Side-chain edits in a minibinder against an anti-sigma factor antagonist

The target was the anti-sigma factor antagonist from Thermotogota.

Target sequence: MNDLKIQSKTEEKRVIVYISGDIDAYHSPKLKEEMDTFVNGELSDIALDLSDVPYIDSAGLGTLVSILRETRNAKKALKLVGLRQNIKRIFEMTRLDKIFDVYDTLEESAVGNKRVGGSY

Starting binder sequence: MLKFKLSKEEDGVFYYEYKGIKFHTFRFKFEEELIFNVLAQTGDRNLLISAEFDEDGYLKELKSNRPNSEKAIERVKKVLKELGVKVVD

Backbone model:
């Protein structure tokens, strides 16, 4: 079991939330509490970097779905970034890849939320 | 009626433990999409079993994230039937 660590960085139009460690039944309350502060914050684009998350269990998946629902209720965007292959497969198996906006990199997640003229 | 609930009645997700199987049930409707999943863990923290249901509450499919999970899948299926879940033939 890897302890959950949460750090954030504010960019001009989004907050990036870096998660490391396990998202499981034990850590999920902390994750939910911390994400509530970002959902209720000022920025409407939230990128959740999960590239250092090696493990998610059923409680963790349920927590992510609850966070998504809260984020959509707040009219905000939640983007998941950098899912490891084993976790990406779990998202596909559970069909969660159909409702979450998933990106391989933070750079891709920034481009995907903006369609202001120009070549990209 | 399928009865899954959190032991503490937490918002958004229901937790239920029965016969050593941990179940998390989440049901969310957004616009035209309905997400209804029952996730089961039978003891091995690396084994996750997902139960898919139709709109009438019948069990359509059980999937796992690991190969060679047939015994755990059958155990989950048996327990779901004991809890009142009907299976699509």
């Amino acid at each position: 079991m890897n302890d959950l660590k949460i750090q954030s960085k504010t960019e001009e139009k989004r907050v990036i939330v870096y998660i490391s460690g396990d998202i499981d039944a034990y850590h999920s309350p902390k994750l939910k509490e911390e994400m509530d502060t970002f959902v209720n914050g000022e920025l409407s684009d939230i990128a959740l970097d999960l590239s250092d998350v090696p493990y998610i269990d059923s409680a963790g998946l349920g927590t992510l779905v609850s966070i998504l629902r809260e984020t959509r209720n707040a009219k905000k965007a939640l983007k998941l970034v950098g899912l490891r292959q084993n976790i990406k497969r779990i998202f596909e198996m559970t069909r969660l890849d159909k409702i979450f906006d998933v990106y391989d990199t933070l750079e891709e997640s920034a481009v995907g939320n903006k369609r202001v003229g120009g070549s990209y | 009626m399928l009865k899954f609930k959190l032991s503490k009645e937490e918002d958004g997700v229901f937790y239920y433990e029965y016969k050593g199987i941990k179940f998390h049930t989440f049901r969310f409707k957004f616009e035209e999409e309905l997400i209804f999943n029952v996730l089961a863990q039978t003891g091995d923290r690396n084994l996750l079993i997902s139960a898919e249901f139709d709109e009438d509450g019948y069990l359509k499919e059980l999937k796992s994230n690991r190969p060679n999970s047939e015994k755990a899948i059958e155990r989950v299926k048996k327990v779901l039937k004991e809890l009142g879940v009907k299976v699509v033939d």

All complexes described here were modeled, and the binding outcomes were predicted from them rather than measured.

Binding-wise, the N65S variant was predicted to be essentially unchanged from the starting design, which remained the baseline. The binder's Asn65, in a loop, rested against the target's Met93, and the smaller serine kept that contact. Binder Leu48 lost touch with target Ile90 at no evident cost.

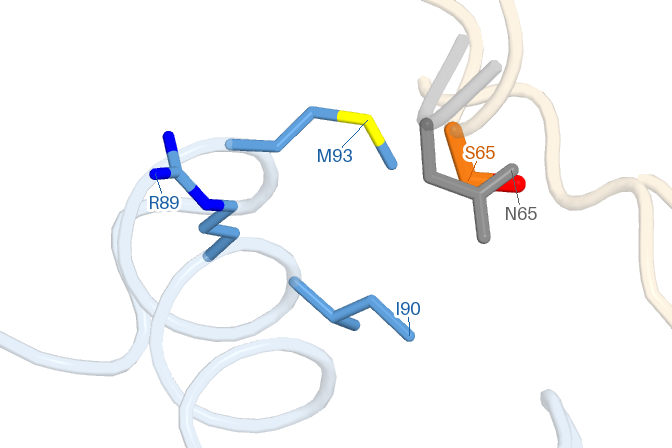
N65S, with the old side chain in gray, the new one in orange, and target residues Arg89, Ile90 and Met93 in blue. The close-ups each come from a single predicted structure, whose polar contacts are dashed; the text follows the consensus of the predictions, so the two can differ.

Carrying F30K, the binder was expected to attach to the target more firmly. Phe30, on the binder's third strand, had leaned on the target's Arg72. Lysine instead reached target Ile99, hydrogen-bonded to its backbone and formed a salt bridge with Asp101, so a flexible, positive side chain probably suited this spot better than a ring. New contacts elsewhere included a salt bridge from binder Glu33 to target Arg95. F30K entered the baseline.

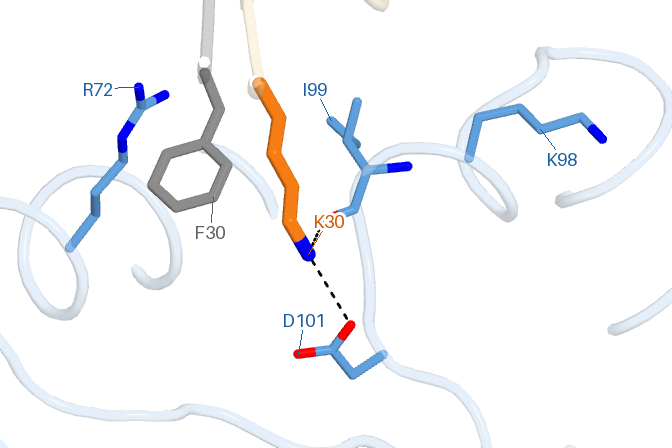
F30K near target Arg72, Lys98, Ile99 and Asp101, with the old binder overlaid on the new pose.

In silico, N65Q lowered affinity for the target sharply, and it was dropped. The longer glutamine still met the target's Met93 and also reached Ile90. Since serine had been tolerated, the extra length may have pushed a polar amide into this hydrophobic patch, although the contacts alone did not explain so large a loss.

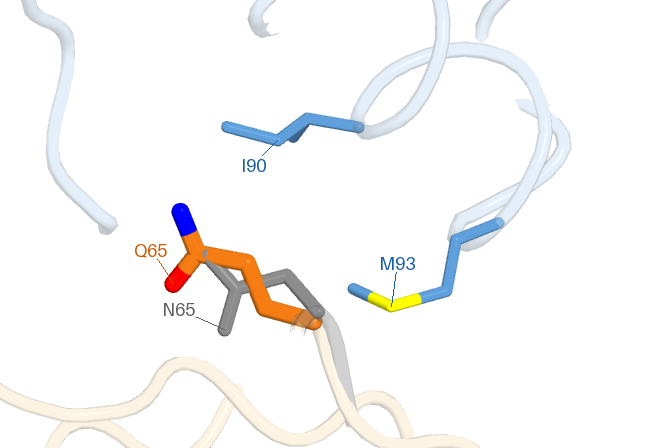
N65Q beside target Ile90 and Met93.

With V38A, the modeled association with the target seemed to improve. Neither valine nor alanine at this position on the binder's fourth strand made a lasting target contact, so the contacts offered no explanation. An indirect effect on the binder's own packing was possible. V38A joined F30K in the baseline.

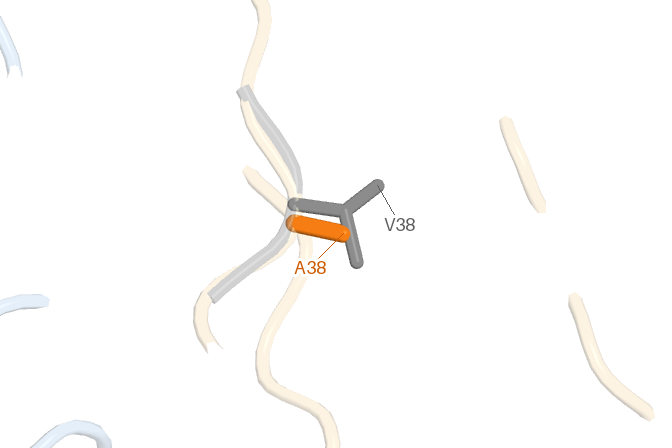
V38A, with no target residue near enough to draw.

Our model suggested that D11L had little effect on recognition of the target. In a binder loop, Asp11 had made a backbone hydrogen bond to the target's Arg69. Leucine replaced this with nonpolar contact along the target helix at Val65, Leu68, Arg69 and Arg72, but binder Phe28 and Lys30 gave up contacts on the same stretch. Gains and losses may have canceled, and the baseline stood.

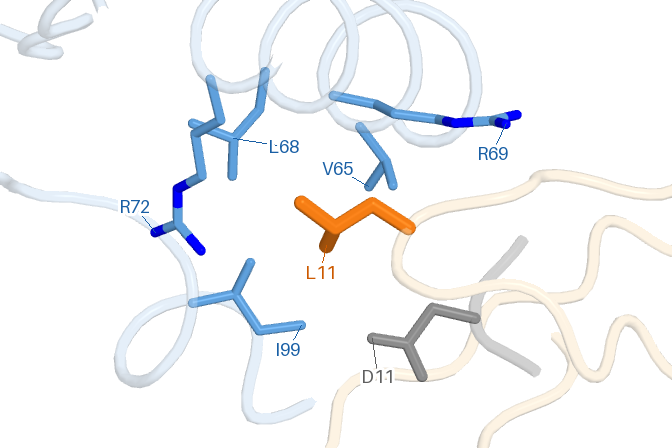
D11L near target Val65, Leu68, Arg69 and Arg72, with the old binder overlaid on the new pose.

In predicted binding, the K29P variant was impaired, and it was set aside. Position 29, on the binder's third strand, had no persistent target contact before or after. Proline lacks a backbone NH and fits poorly within strands, so it may have distorted the sheet. Consistent with that, binder Leu34 lost its backbone hydrogen bond to target Arg95.

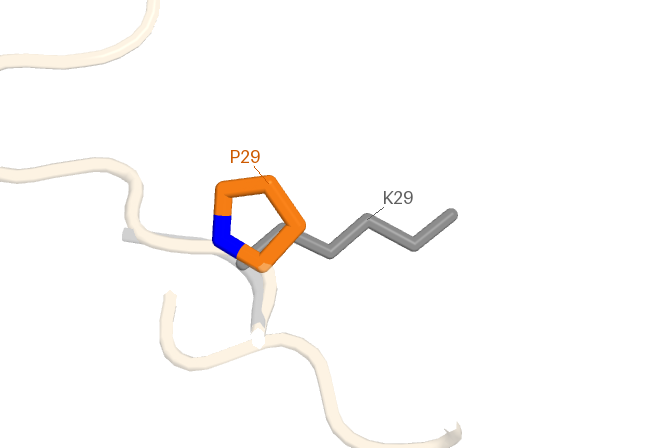
K29P, with no target residue within drawing range.

Carrying L34I, the binder was expected to attach about as firmly as the baseline, which kept its leucine. On the fourth strand, isoleucine only grazed the target's Arg95, to which Leu34 had made a backbone hydrogen bond. That bond therefore appeared dispensable, at least with a similar hydrophobic side chain in place.

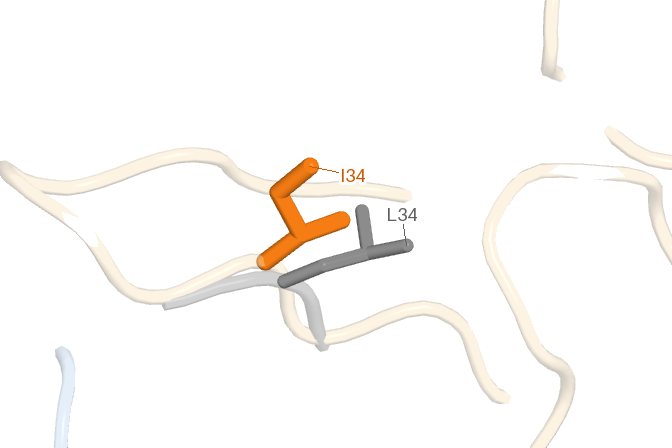
L34I, with no target residue close enough to show.

In silico, K29E did not appreciably alter affinity and was not adopted. Glutamate, like lysine, made no stable contact with the target. Tolerance of a charge reversal suggested that the trouble with proline here had been backbone geometry rather than loss of the positive charge.

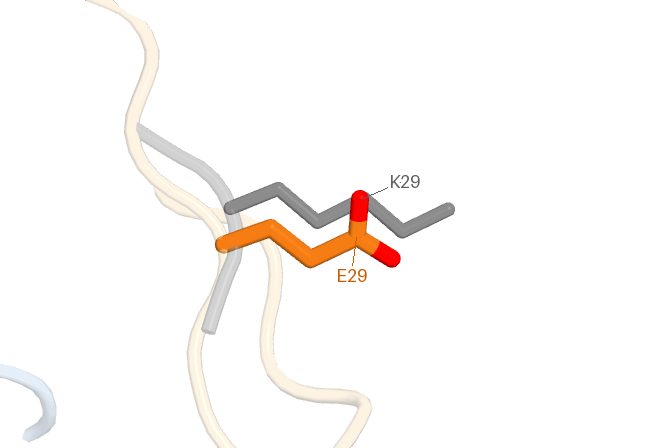
K29E, with no target residue near enough to appear.

With D11L/H24Q, the predicted association seemed to deteriorate, and the pair was not kept. His24, on the binder's third strand, had touched the target's Ser58 and Ala59 and hydrogen-bonded to Ser58. Gln24 lay against Ser58 and Gly62 without that bond. Leu11 again met the target helix while binder Phe28 and Lys30 lost contacts there. Since D11L alone had been neutral, H24Q appeared unfavorable in this combination.

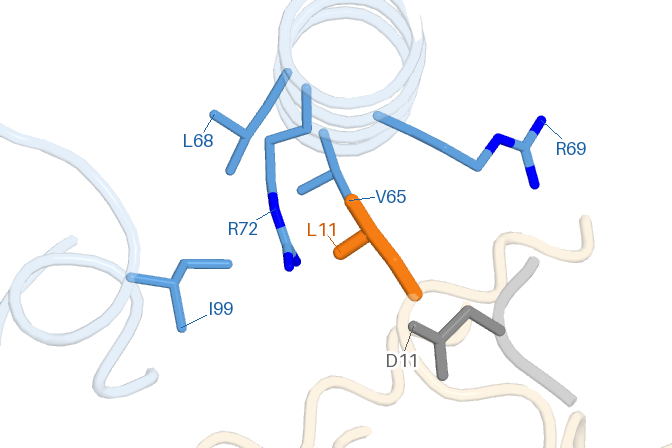
The D11L edit of D11L/H24Q, with target Val65, Leu68, Arg69, Arg72 and Ile99.

Our model suggested that L34G hindered recognition of the target, so leucine stayed. Glycine lost the backbone hydrogen bond to target Arg95 and only brushed Ile99. Isoleucine had lost the same bond without harm, which made glycine's flexibility, or the missing side-chain bulk in the binder's strand, the likelier cause.

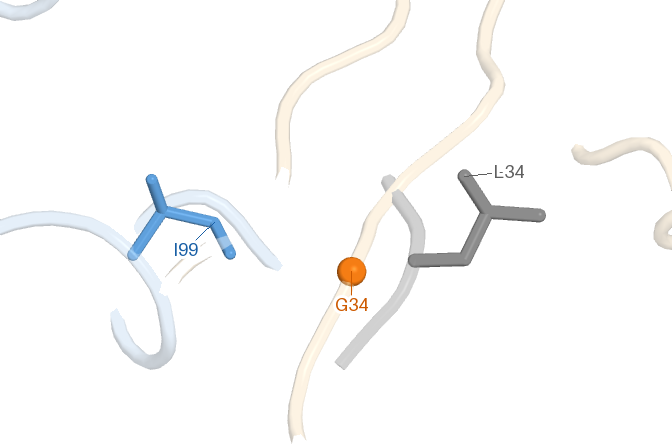
L34G beside target Ile99.

Binding-wise, the L48Q variant was predicted to be severely impaired and was discarded. Leu48, on the binder's fifth strand, had sat against the target's Ser58 and Met93. Glutamine instead touched target Ile90 and hydrogen-bonded to the backbone of Ile56, while binder Phe28 and Lys30 lost some packing. The new bond probably could not repay the cost of placing an amide in largely nonpolar surroundings.

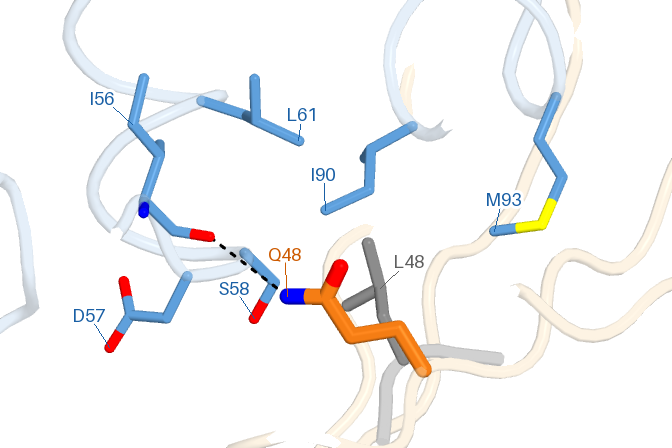
L48Q among target Ile56, Ser58, Leu61, Ile90 and Met93.

Carrying E33D, the binder was expected to hold the target with about equal firmness, and the baseline was retained. Glu33, on the fourth strand, had formed a salt bridge with the target's Arg95 and touched Lys98. The shorter aspartate kept only the Lys98 contact, implying that this salt bridge contributed little.

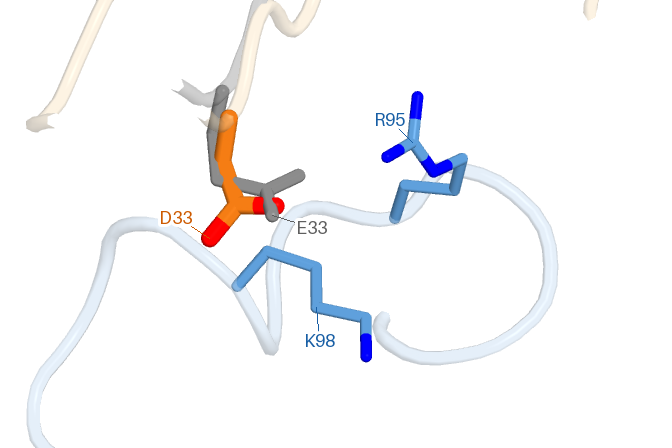
E33D beside target Arg95 and Lys98.

In silico, H24F reduced affinity for the target and was left out. Phenylalanine covered target Ser58 and Ala59 as histidine had, but could not hydrogen-bond to Ser58. Binder Gln41 also lost contact with target Asp57. As with D11L/H24Q, the result suggested that filling this space without a polar interaction was not enough.

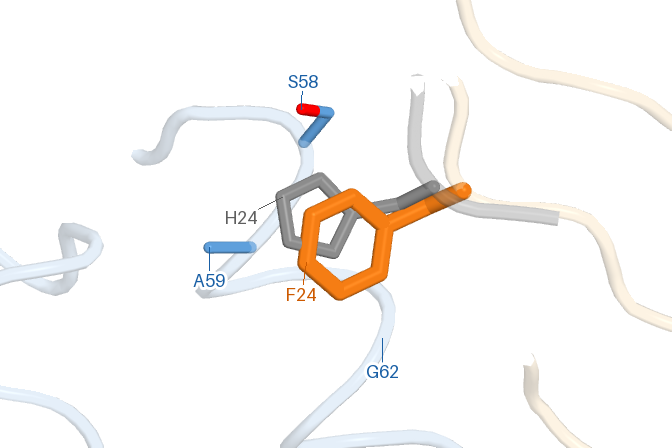
H24F near target Ser58, Ala59 and Gly62.

With Q41F, the computed association deteriorated greatly, and glutamine was retained. Gln41, on the binder's fourth strand, had touched the target's Asp57 and hydrogen-bonded to the side chain and backbone of Ser58. Phenylalanine could form no such bonds and found no lasting contact, and binder Leu48 came away from Ser58 too. The amide appeared to be an important polar anchor.

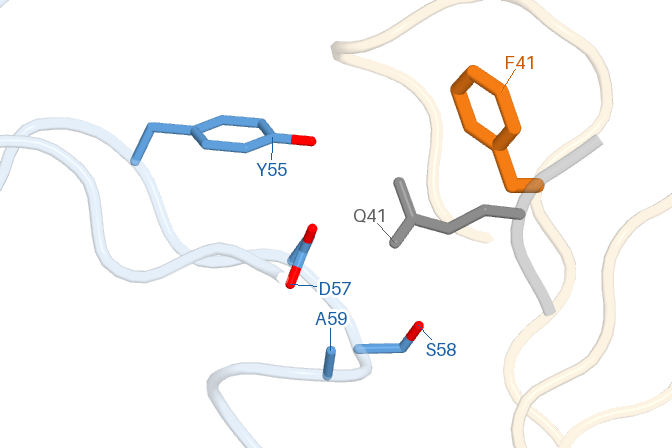
Q41F near target Tyr55, Asp57, Ser58 and Ala59.

Our model suggested that F26T/L34E weakened recognition of the target, and neither edit was carried forward. Phe26, on the binder's third strand, had spanned the target's Val65 and Leu96, whereas threonine reached only Val65. Glu34 preserved the backbone hydrogen bond to target Arg95. Reduced hydrophobic coverage was a plausible cause, but it could not be separated from the new charge at binder position 34.

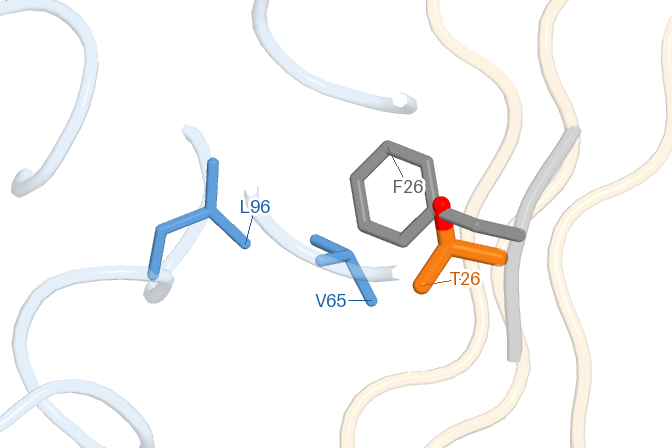
The F26T edit of F26T/L34E, with target Val65 and Leu96.

In predicted binding, the F4L/H24Q variant was improved, and it became the baseline. Position 4, in a binder loop, had no sustained target contact with either side chain. This time Gln24 kept histidine's hydrogen bond to target Ser58 and also bonded to the backbone of Ala59. Elsewhere, binder Glu10 met target Lys32, and binder Asp11 gained a salt bridge to Lys32 and a hydrogen bond to Ser66. Neither edit was tried alone, and H24Q had fared differently alongside D11L, so the credit belonged to the pair.

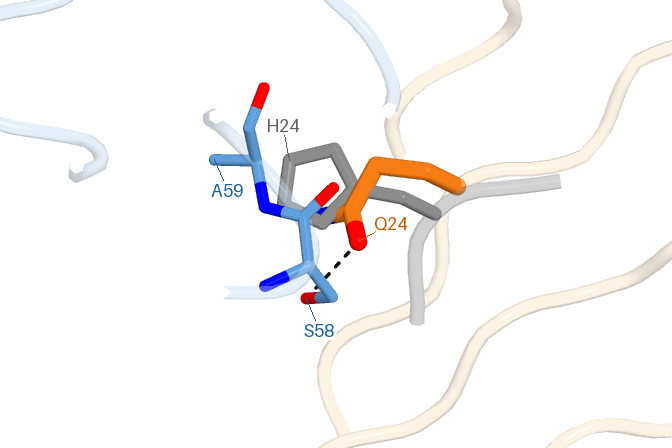
The H24Q edit of F4L/H24Q, with target Ser58 and Ala59.

Carrying D11L/R45P, the binder was expected to attach far less firmly, and the baseline stood. Leu11 traded aspartate's polar links to target Lys32, Ser66 and Arg69 for nonpolar contact with Leu68, Arg69 and Ile99. In another binder loop, Arg45 had formed a salt bridge with target Asp22 and held Tyr55 through packing and a backbone hydrogen bond. Proline instead met target Asp57 and the backbone of Ser58, and the whole pose shifted. Either edit could have contributed, since Asp11 now had more to lose than when D11L was first tried.

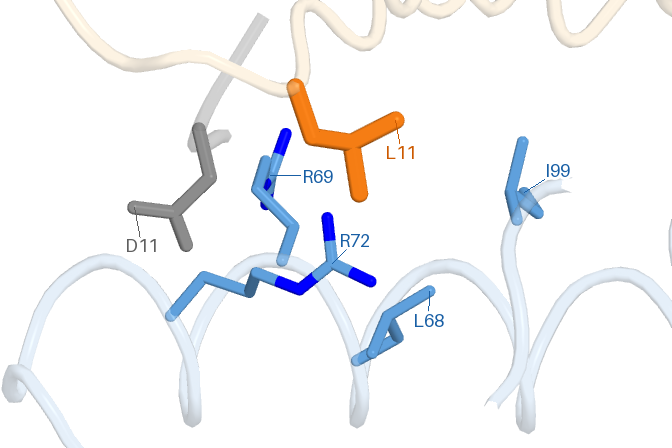
The D11L edit of D11L/R45P near target Leu68, Arg69, Arg72 and Ile99, with the old binder overlaid on the new pose.

With L39V/S50A, the modeled association seemed to worsen, and the pair was dropped. On the binder's fourth strand, valine kept leucine's contacts with target Ser58 and Leu61 but fell short of Thr94. On the fifth, Ala50 settled against target Met93, which serine had only skimmed. The links from binder Glu10 and Asp11 to target Lys32 and Ser66 also disappeared. Valine's shorter reach may have mattered, but the edits were not separated.

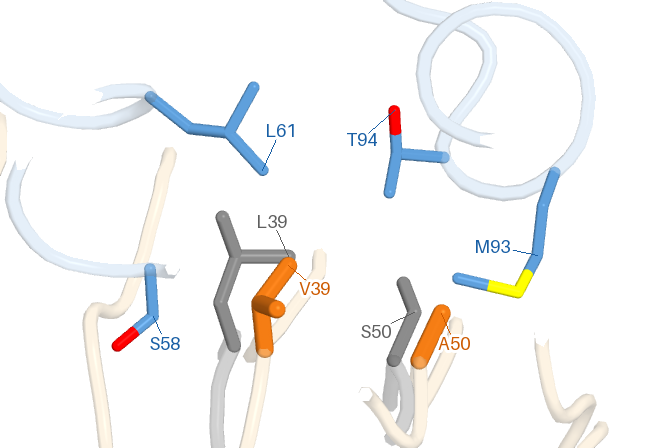
L39V/S50A among target Ser58, Leu61, Met93 and Thr94.

The best design overall carried F4L/H24Q/F30K/V38A. It was predicted to bind far better than the starting design, and its interface was modeled with confidence.

Final binder sequence: MLKLKLSKEEDGVFYYEYKGIKFQTFRFKKEEELIFNALAQTGDRNLLISAEFDEDGYLKELKSNRPNSEKAIERVKKVLKELGVKVVD

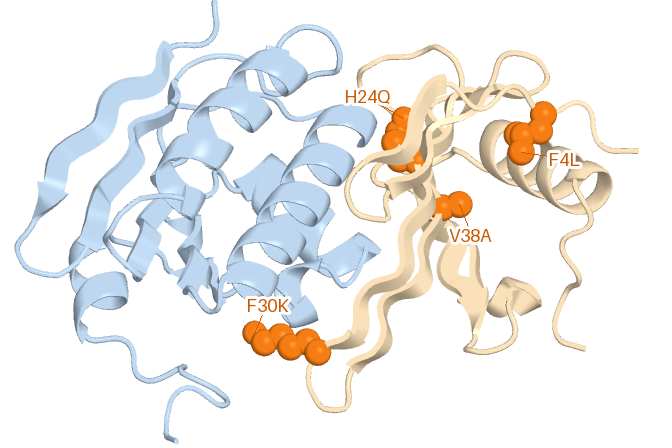
The whole final complex, with the target in pale blue, the binder in pale orange and the side chains changed by F4L/H24Q/F30K/V38A as orange spheres.

Against this target, the predictions favored a sheet that laid hydrophobic side chains across the target's helices. Binder Phe26 and Phe28 covered target Val65, Leu68, Leu96 and Ile99, while binder Leu39 and Leu48 covered Leu61, Met93 and Thr94. Around target Ser58 and Ala59 they favored hydrogen bonding, from glutamine at binder position 41 and from histidine or, depending on the accompanying edits, glutamine at 24. Complementary charge completed the interface, most clearly binder Lys30 against target Asp101 and, less certainly, binder Arg45 and Asp11 against target Asp22 and Lys32, respectively. Away from the interface, alanine was preferred to valine at binder position 38.

Within the binder, the predictions argued against phenylalanine at the polar positions 24 and 41, glutamine at 48 or 65 beside the target's Ile90, and probably smaller side chains at 26 and 39. Positions 29, 33 and 34 tolerated some change, but proline at 29 and glycine at 34, both apt to unsettle a strand, were disfavored.